Designing an antibody Fv against the UPF0235 protein ENJ00_10210

A surface that mixes charged and greasy groups poses an awkward problem: a binder has to cover the hydrocarbon without stripping water from charges it cannot pair. This site on the UPF0235 protein ENJ00_10210, from Planctomycetota, is such a surface, with isoleucine, valine and leucine lying among acidic and basic residues on helices, loops and a short stretch of strand. Every structure and binding effect described here is a computed prediction, and none has been measured.

Target sequence: MSPIEPTDGGVLIRIKAVPGAKREQIAGRLGDRLKVKVSAPPEAGKANKAICAIIAKQLAVKSAAVEVIKGMSNPEKTIRVLGISAEVARDRLGLGEESA

Starting Fv: VH: QVQLQESGPGLVKPSETLSLTCTVSGFSISNAFLNWIRQPPGKGLEWIGIILPLGITSYNSAVKSRVTISKDTSKNQFSLKLSSVTAADTAVYYCARLDIDIESESIEDYWGQGTLVTVSS VL: DIQMTQSPSSLSASVGDRVTITCRASQSVSNLLNWYQQKPGKAPKLLIYYASKLESGVPSRFSGSGSGTDFTFTISSLQPEDIATYYCQQTYLFPYTFGQGTKLEIK

The two are predicted to dock like this:
Amino acid sequence: MSPIEPTDGGVLIRIKAVPGAKREQIAGRLGDRLKVKVSAPPEAGKANKAICAIIAKQLAVKSAAVEVIKGMSNPEKTIRVLGISAEVARDRLGLGEESA
Amino acid sequence: QVQLQESGPGLVKPSETLSLTCTVSGFSISNAFLNWIRQPPGKGLEWIGIILPLGITSYNSAVKSRVTISKDTSKNQFSLKLSSVTAADTAVYYCARLDIDIESESIEDYWGQGTLVTVSS
Amino acid sequence: DIQMTQSPSSLSASVGDRVTITCRASQSVSNLLNWYQQKPGKAPKLLIYYASKLESGVPSRFSGSGSGTDFTFTISSLQPEDIATYYCQQTYLFPYTFGQGTKLEIK
């Protein structure tokens, strides 16, 4: 099952967050989740803001369009992104050549 | 002031690896969309590939089996390696920042001056 | 991959003429279409982005229109300094692709 699910007006992205990394990056796929390394400490509020910021940069959307909607205190999170199609989101997250 | 500058050997032997570095000043590459483009003499522009902020790369289908783009944020540099070159890889090579914001319809477009790489025995 | 087809491949026109160059995409690229000008020995220069938006410092005689698959680039009154090769480029999906170019000469 793809980490990316189309929605009305955008996409949902399922991730596994890995806080405290030296370098922010997408570190591959873990089942139906993208593994995302962030440098922010594990406190849920700081990690969530960092995750939204780097996803917004990667997808080239405004920060306001990106929100954690599930897993606020859990490394397994669901991110809502508005204003982007699933096709473009897959492409920019390195999933365009894998199954949708 | 933004500046991108390509550097590397201008002459590469067939079957060897073409290796170029783009040195960047005026912005941090960590959050930039960083591209390589080439132009064979007298011919059109050909996009080679890109590296995105979170390290995802995407490559032109014609060269993707031979190309690697990487970045070193500590040196503010990104690089191109193209293996197994032939005369068809002779071109002017450009590095460029092409940040296209899908939602806000804004763009950051900066190019290096280009460097000629000749593949010859 | 999205193929970009420019027409014409070359064009000769007089100073003051209206010049039109077209670009067709093999599938929709929405409005994520750029137009570049390239003079000999120089890097390409962005003129138009998002199909119709004029880059800062670009003269108003340049314009662009279209969306989806069919795009048009226009020079309203050709000037001698407009001699160049012009390229469209889609940035909707990877791989990004350029048209083959249109070489513009003064008659």

Residues are numbered sequentially along each chain, rather than by an antibody convention. In the starting model, CDR-H2 lies against target I26 and Q58, CDR-H3 meets the loop around target A60, and CDR-L3 rests on the helix carrying target E87, V88, D91 and R92. Each variant is made from the best design so far and compared with it.

1. Heavy-chain L54S replaces a CDR-H2 leucine that packs against target E24, Q25, I26, I54 and Q58, and whose backbone hydrogen-bonds to I26 and Q58. The modelled interaction gets much weaker. No reliable bound arrangement emerges, probably because the small, polar serine cannot fill the space among these residues.

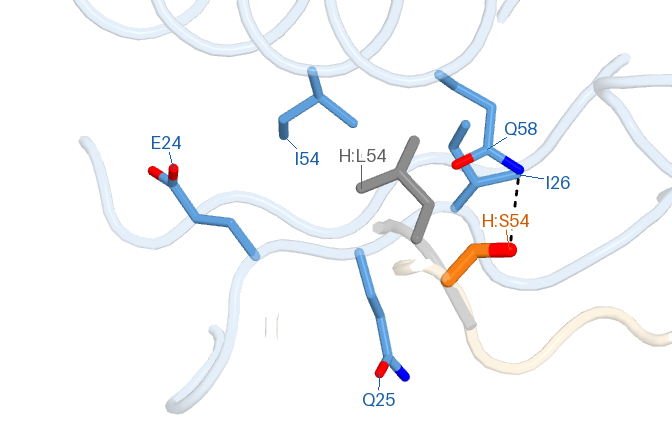
Heavy-chain L54S, with the old side chain in gray, the new one in orange, and target E24, Q25, I26, I54 and Q58 in blue. These views use one predicted model apiece and draw its polar contacts as dashes; some don't hold up in repeat predictions, and the text doesn't count them.

2. Heavy-chain P53R changes the neighbouring proline, which only grazes target E24, K57 and Q58. This is predicted to impair binding severely, and the Fv's placement becomes uncertain. Proline restricts its own backbone, so it may matter by shaping CDR-H2 even while touching little.

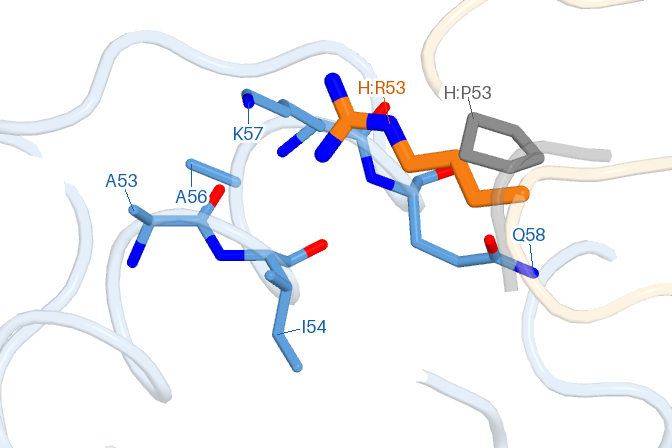
Heavy-chain P53R, laid onto the earlier design's pose, beside target A53, I54, A56, K57 and Q58.

3. Heavy-chain L52Q puts an amide in place of a CDR-H2 leucine lying against target Q58 and R92. Predicted binding falls sharply. The model settles on no dependable complex. Glutamine and arginine have hydrocarbon stems beneath their polar tips, and leucine plausibly suits those parts of the target.

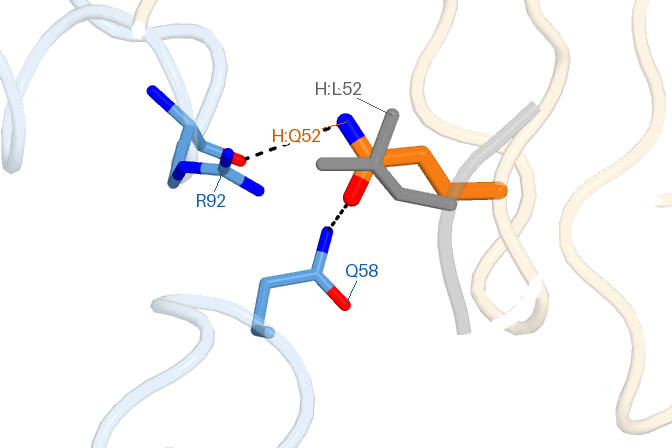
Heavy-chain L52Q with target Q58 and R92.

4. Heavy-chain P53Q tries a neutral side chain at the proline that brushes target E24, K57 and Q58. The modelled interaction becomes far weaker, with no trustworthy pose. Since glutamine fares like arginine, losing the compact, rigid ring is a likelier cause than charge alone.

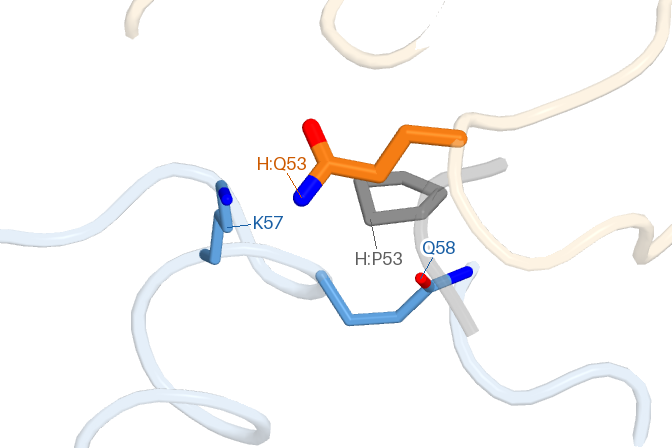
Heavy-chain P53Q with target K57 and Q58.

5. Heavy-chain L52H offers target Q58 and R92 an imidazole ring where they had leucine. The mutation is predicted to impair binding greatly, and the docking is again unresolved. Histidine and glutamine differ in shape but share polarity, which suggests that this position prefers a nonpolar side chain.

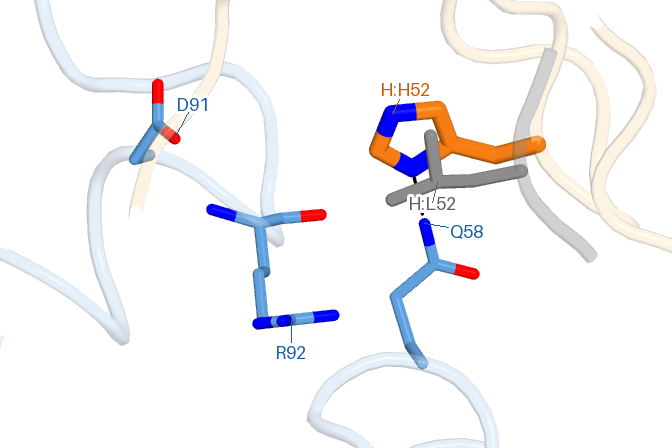
Heavy-chain L52H near target Q58, D91 and R92.

6. Light-chain F94Y adds a hydroxyl to a CDR-L3 phenylalanine that rests on target D91 and R92 and hydrogen-bonds to D91 through its backbone. The computed interaction gets much weaker. No well-defined complex remains to inspect, but the ring's tip may have no room or partner for a polar group.

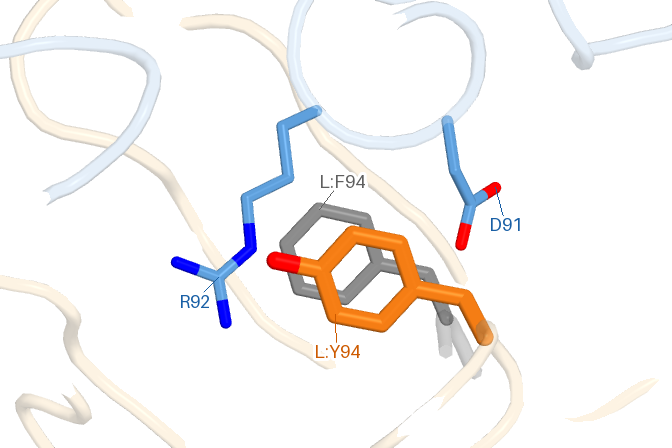
Light-chain F94Y with target D91 and R92.

7. Light-chain T91D introduces an acid at a CDR-L3 threonine in faint contact with target R92. A large loss of binding is predicted. Yet the aspartate makes a backbone hydrogen bond to target R92, and heavy-chain E103 gains one to the backbone of target S63. These contacts do not explain the loss.

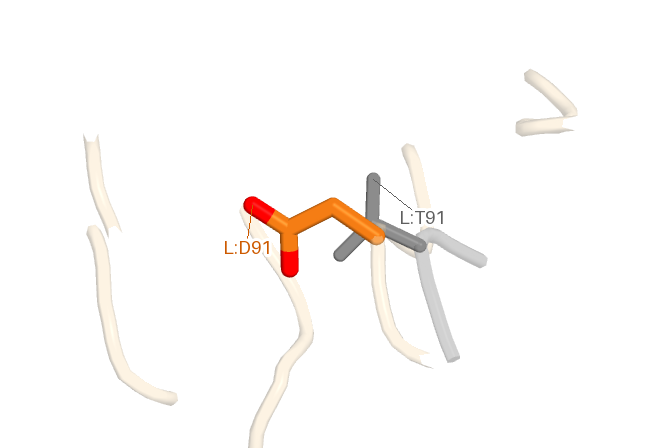
Light-chain T91D, with no target residue close enough to be drawn.

8. Heavy-chain L54V shortens the leucine nestled among target E24, Q25, I26, I54 and Q58 while keeping it hydrophobic. The modelled interaction weakens drastically, and the Fv cannot be placed with confidence. Taken with serine, valine suggests that the position needs leucine's reach and shape, beyond simple greasiness.

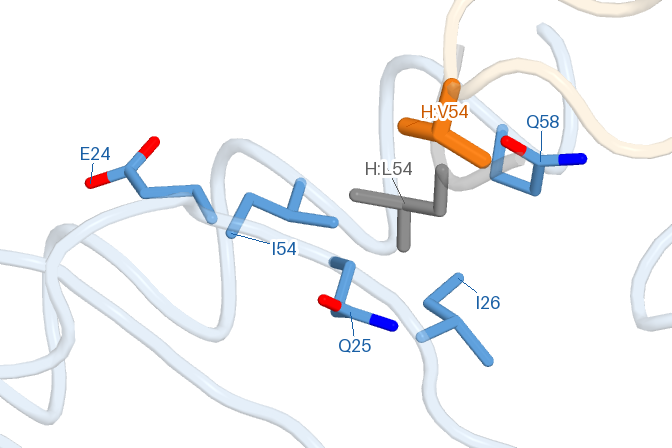
Heavy-chain L54V among target E24, Q25, I26, I54 and Q58.

9. Heavy-chain I102L moves a methyl branch on a CDR-H3 residue that meets target A60 through a backbone-to-backbone hydrogen bond. The modelled interaction gets stronger, and the mutation is carried forward. Leucine keeps that bond and adds packing against target V61, I84 and R92. Branching farther from the backbone probably lets it reach a largely nonpolar patch that isoleucine misses.

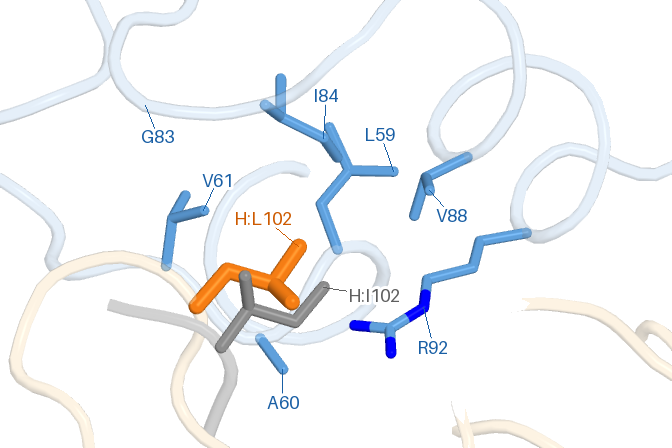
Heavy-chain I102L with nearby target residues, including A60, V61, I84 and R92.

10. Heavy-chain E103W places a bulky aromatic at a CDR-H3 glutamate that now only skims target K62 and A65. This is predicted to impair binding heavily, although tryptophan packs against target V61, K62 and A65. The added contact does not account for the result. Losing a negative charge near target K62 may cost more than the ring returns.

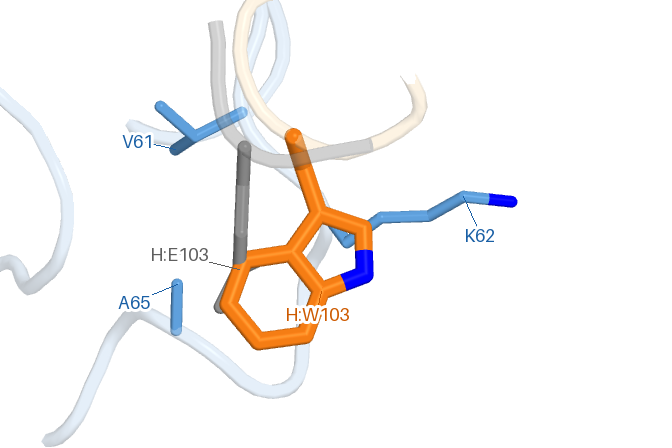
Heavy-chain E103W with target V61, K62 and A65.

11. Heavy-chain L102E puts a carboxylate where the new leucine bonds to target A60 and contacts V61, I84 and R92. The modelled interaction is far weaker. The Fv shifts, leaving glutamate in marginal contact with target A60. Shedding water to sit against valine and isoleucine is presumably too costly for a charged group, even with an arginine nearby.

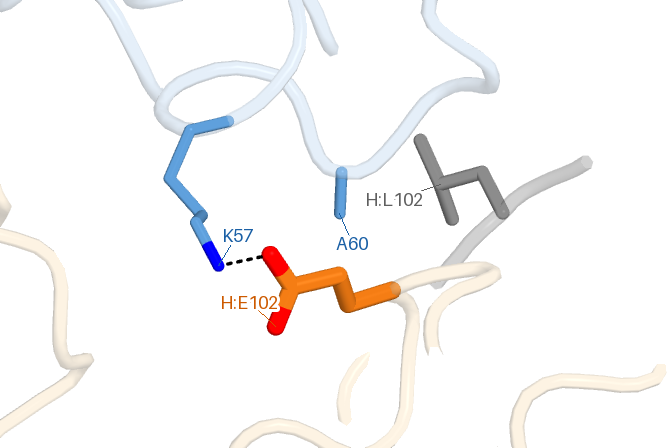
Heavy-chain L102E, with the old binder laid onto the new pose, near target K57 and A60.

12. Light-chain Y92E replaces a CDR-L3 tyrosine that, in the best design so far, hydrogen-bonds to target E87 and leans on V88. Predicted binding drops steeply. The Fv adopts a different pose, with the glutamate just brushing target P6, T7, G9, G10, S85 and A86. Repulsion from target E87 and lost packing on V88 are likely contributors.

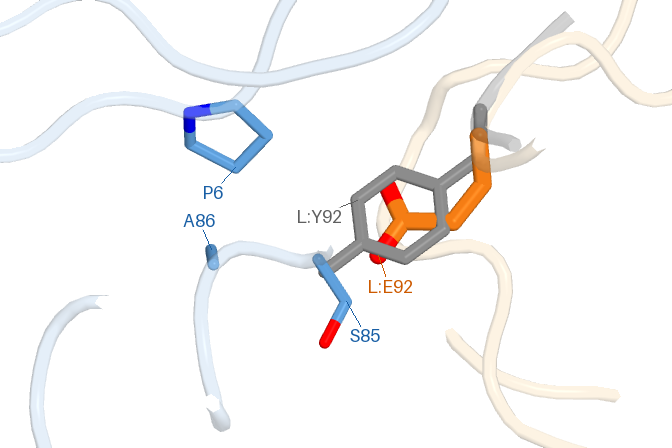
Light-chain Y92E, with the old binder laid onto the new pose, near target P6, S85 and A86.

13. Heavy-chain P53L substitutes a larger hydrophobe for the proline, which now sits against target Q58. The modelled interaction gets much weaker. Leucine contacts target K57 instead, heavy-chain N31 loses its own packing there, and heavy-chain L54 loses its backbone hydrogen bond with target I26. This supports the inference that proline holds its neighbour in position.

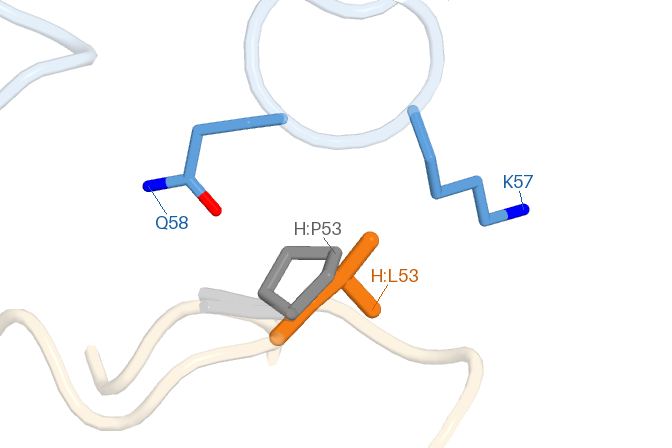
Heavy-chain P53L with target K57 and Q58.

14. Light-chain F94K brings a positive charge to the position where phenylalanine covers target D91 and R92. Binding is predicted to suffer greatly, and no convincing complex forms. Lysine could in principle pair with the aspartate, but both this result and the tyrosine one point to a need for a wholly nonpolar ring.

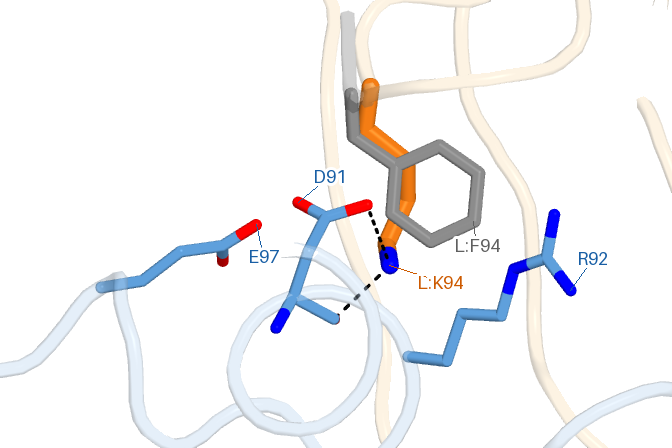
Light-chain F94K near target D91, R92 and E97.

15. Heavy-chain L52Q returns, now alongside heavy-chain I102L, and again replaces the leucine touching target Q58 and R92. Once more the modelled interaction is far weaker and the pose undetermined. The extra CDR-H3 packing apparently cannot compensate for a polar residue here.

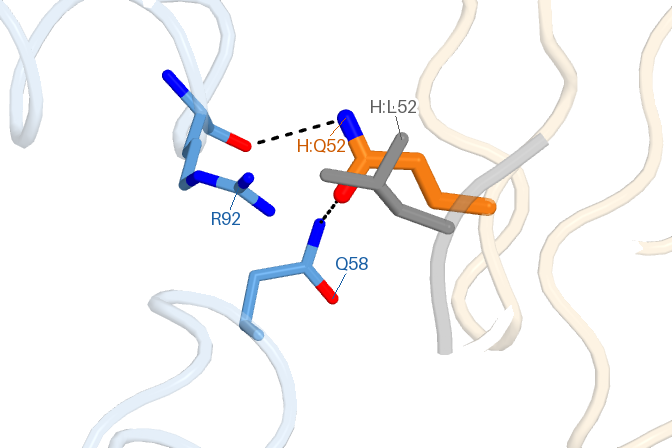
Heavy-chain L52Q beside target Q58 and R92.

16. Heavy-chain D101N neutralizes a CDR-H3 aspartate that lightly touches target A60, V61 and K62. The mutation is predicted to improve binding and joins heavy-chain I102L in the best design so far. Asparagine makes no persistent target contact, so direct contacts do not explain the gain. Removing one charge from an acid-rich loop might ease repulsion within it.

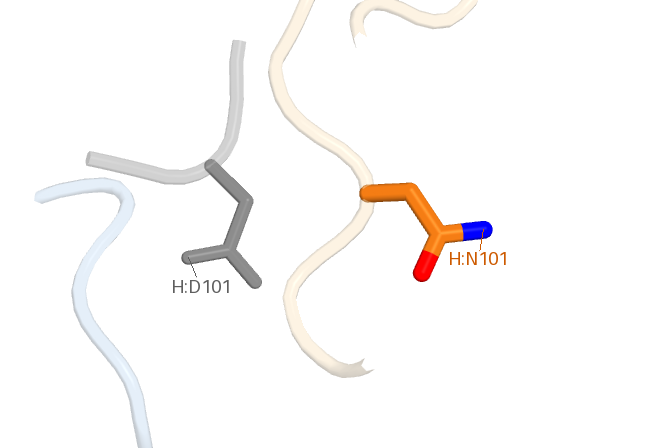
Heavy-chain D101N, with the old binder laid onto the new pose and no target residue near enough to draw.

17. Light-chain Y92R puts arginine in place of the tyrosine resting on target V88. The modelled interaction gets stronger, and this mutation is also kept. Arginine preserves that packing, forms a salt bridge with target E87 and hydrogen-bonds to target S85, while light-chain T91 gains a backbone hydrogen bond to target R92. The contrast with glutamate suggests that complementing the target's negative charge matters, with arginine's long stem standing in for the ring.

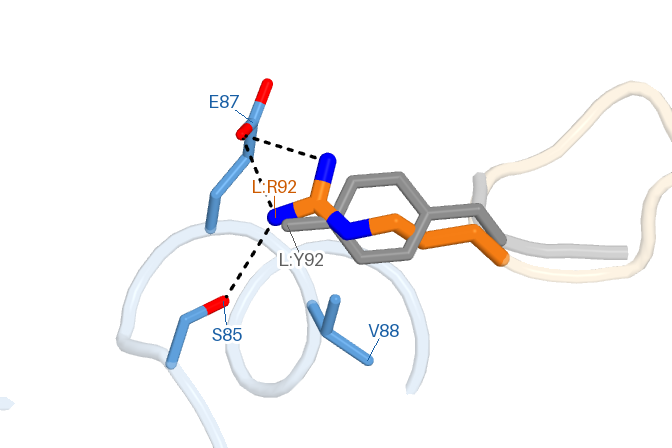
Light-chain Y92R with target S85, E87 and V88.

18. Heavy-chain F33W enlarges a CDR-H1 ring lying on target Q58 and A60. Predicted binding is essentially unchanged, so phenylalanine stays. Tryptophan keeps those contacts, reaches target L59 and R92, and hydrogen-bonds to the backbone of target K57. However, heavy-chain E105 loses its packing against target K62, and light-chain R92 loses its bond to target S85. The gains and losses may cancel.

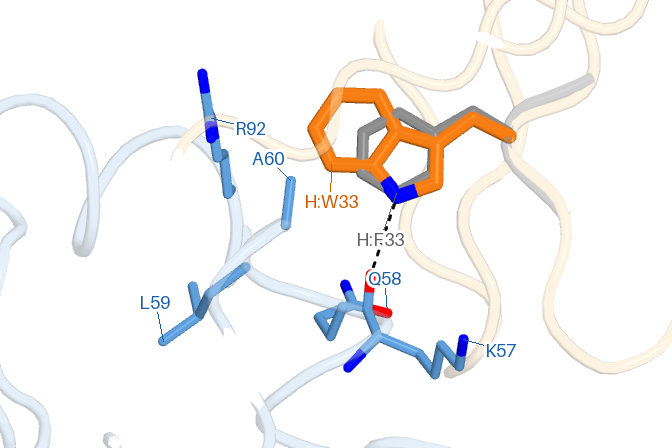
Heavy-chain F33W among target K57, Q58, L59, A60 and R92.

The best design overall carries heavy-chain D101N + I102L and light-chain Y92R. Its interface is modelled with confidence, and its predicted binding is far stronger than that of the starting Fv.

Final Fv: VH: QVQLQESGPGLVKPSETLSLTCTVSGFSISNAFLNWIRQPPGKGLEWIGIILPLGITSYNSAVKSRVTISKDTSKNQFSLKLSSVTAADTAVYYCARLDINLESESIEDYWGQGTLVTVSS VL: DIQMTQSPSSLSASVGDRVTITCRASQSVSNLLNWYQQKPGKAPKLLIYYASKLESGVPSRFSGSGSGTDFTFTISSLQPEDIATYYCQQTRLFPYTFGQGTKLEIK

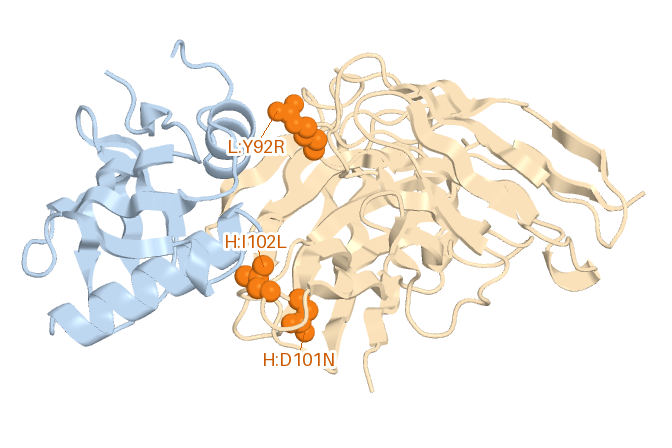
The whole final complex, with the target in pale blue, the binder in pale orange, and heavy-chain D101N + I102L and light-chain Y92R as orange spheres.

Against this target, the predictions favor closely fitted nonpolar side chains supported by matched charges. In CDR-H2, they favor heavy-chain L52 against target Q58 and R92, and heavy-chain L54 filling the space by target I26 and I54. The proline between them probably sets the loop's shape. They also favor leucine at heavy-chain 102, which retains its contact with target V61 in the final model, and phenylalanine at light-chain 94 over target D91 and R92. Heavy-chain 33 accepts phenylalanine or tryptophan. Heavy-chain I56 and I100 and light-chain L93 add packing, though no variant tests them.

Among the polar positions, the predictions favor arginine at light-chain 92, facing target E87, and neutral asparagine over aspartate at heavy-chain 101. The final model also pairs heavy-chain E105 with target K62 and heavy-chain K64 with target E97, salt bridges whose contributions are untested.

The predictions disfavor polar replacements at heavy-chain 52, 54 and 102 or light-chain 94, shortening heavy-chain L54, replacing heavy-chain P53, and placing acids at light-chain 91 or 92. They also give no support to bulk for its own sake: tryptophan touches more of the target at both heavy-chain 33 and 103, yet leaves modelled binding about the same at the first and much weaker at the second.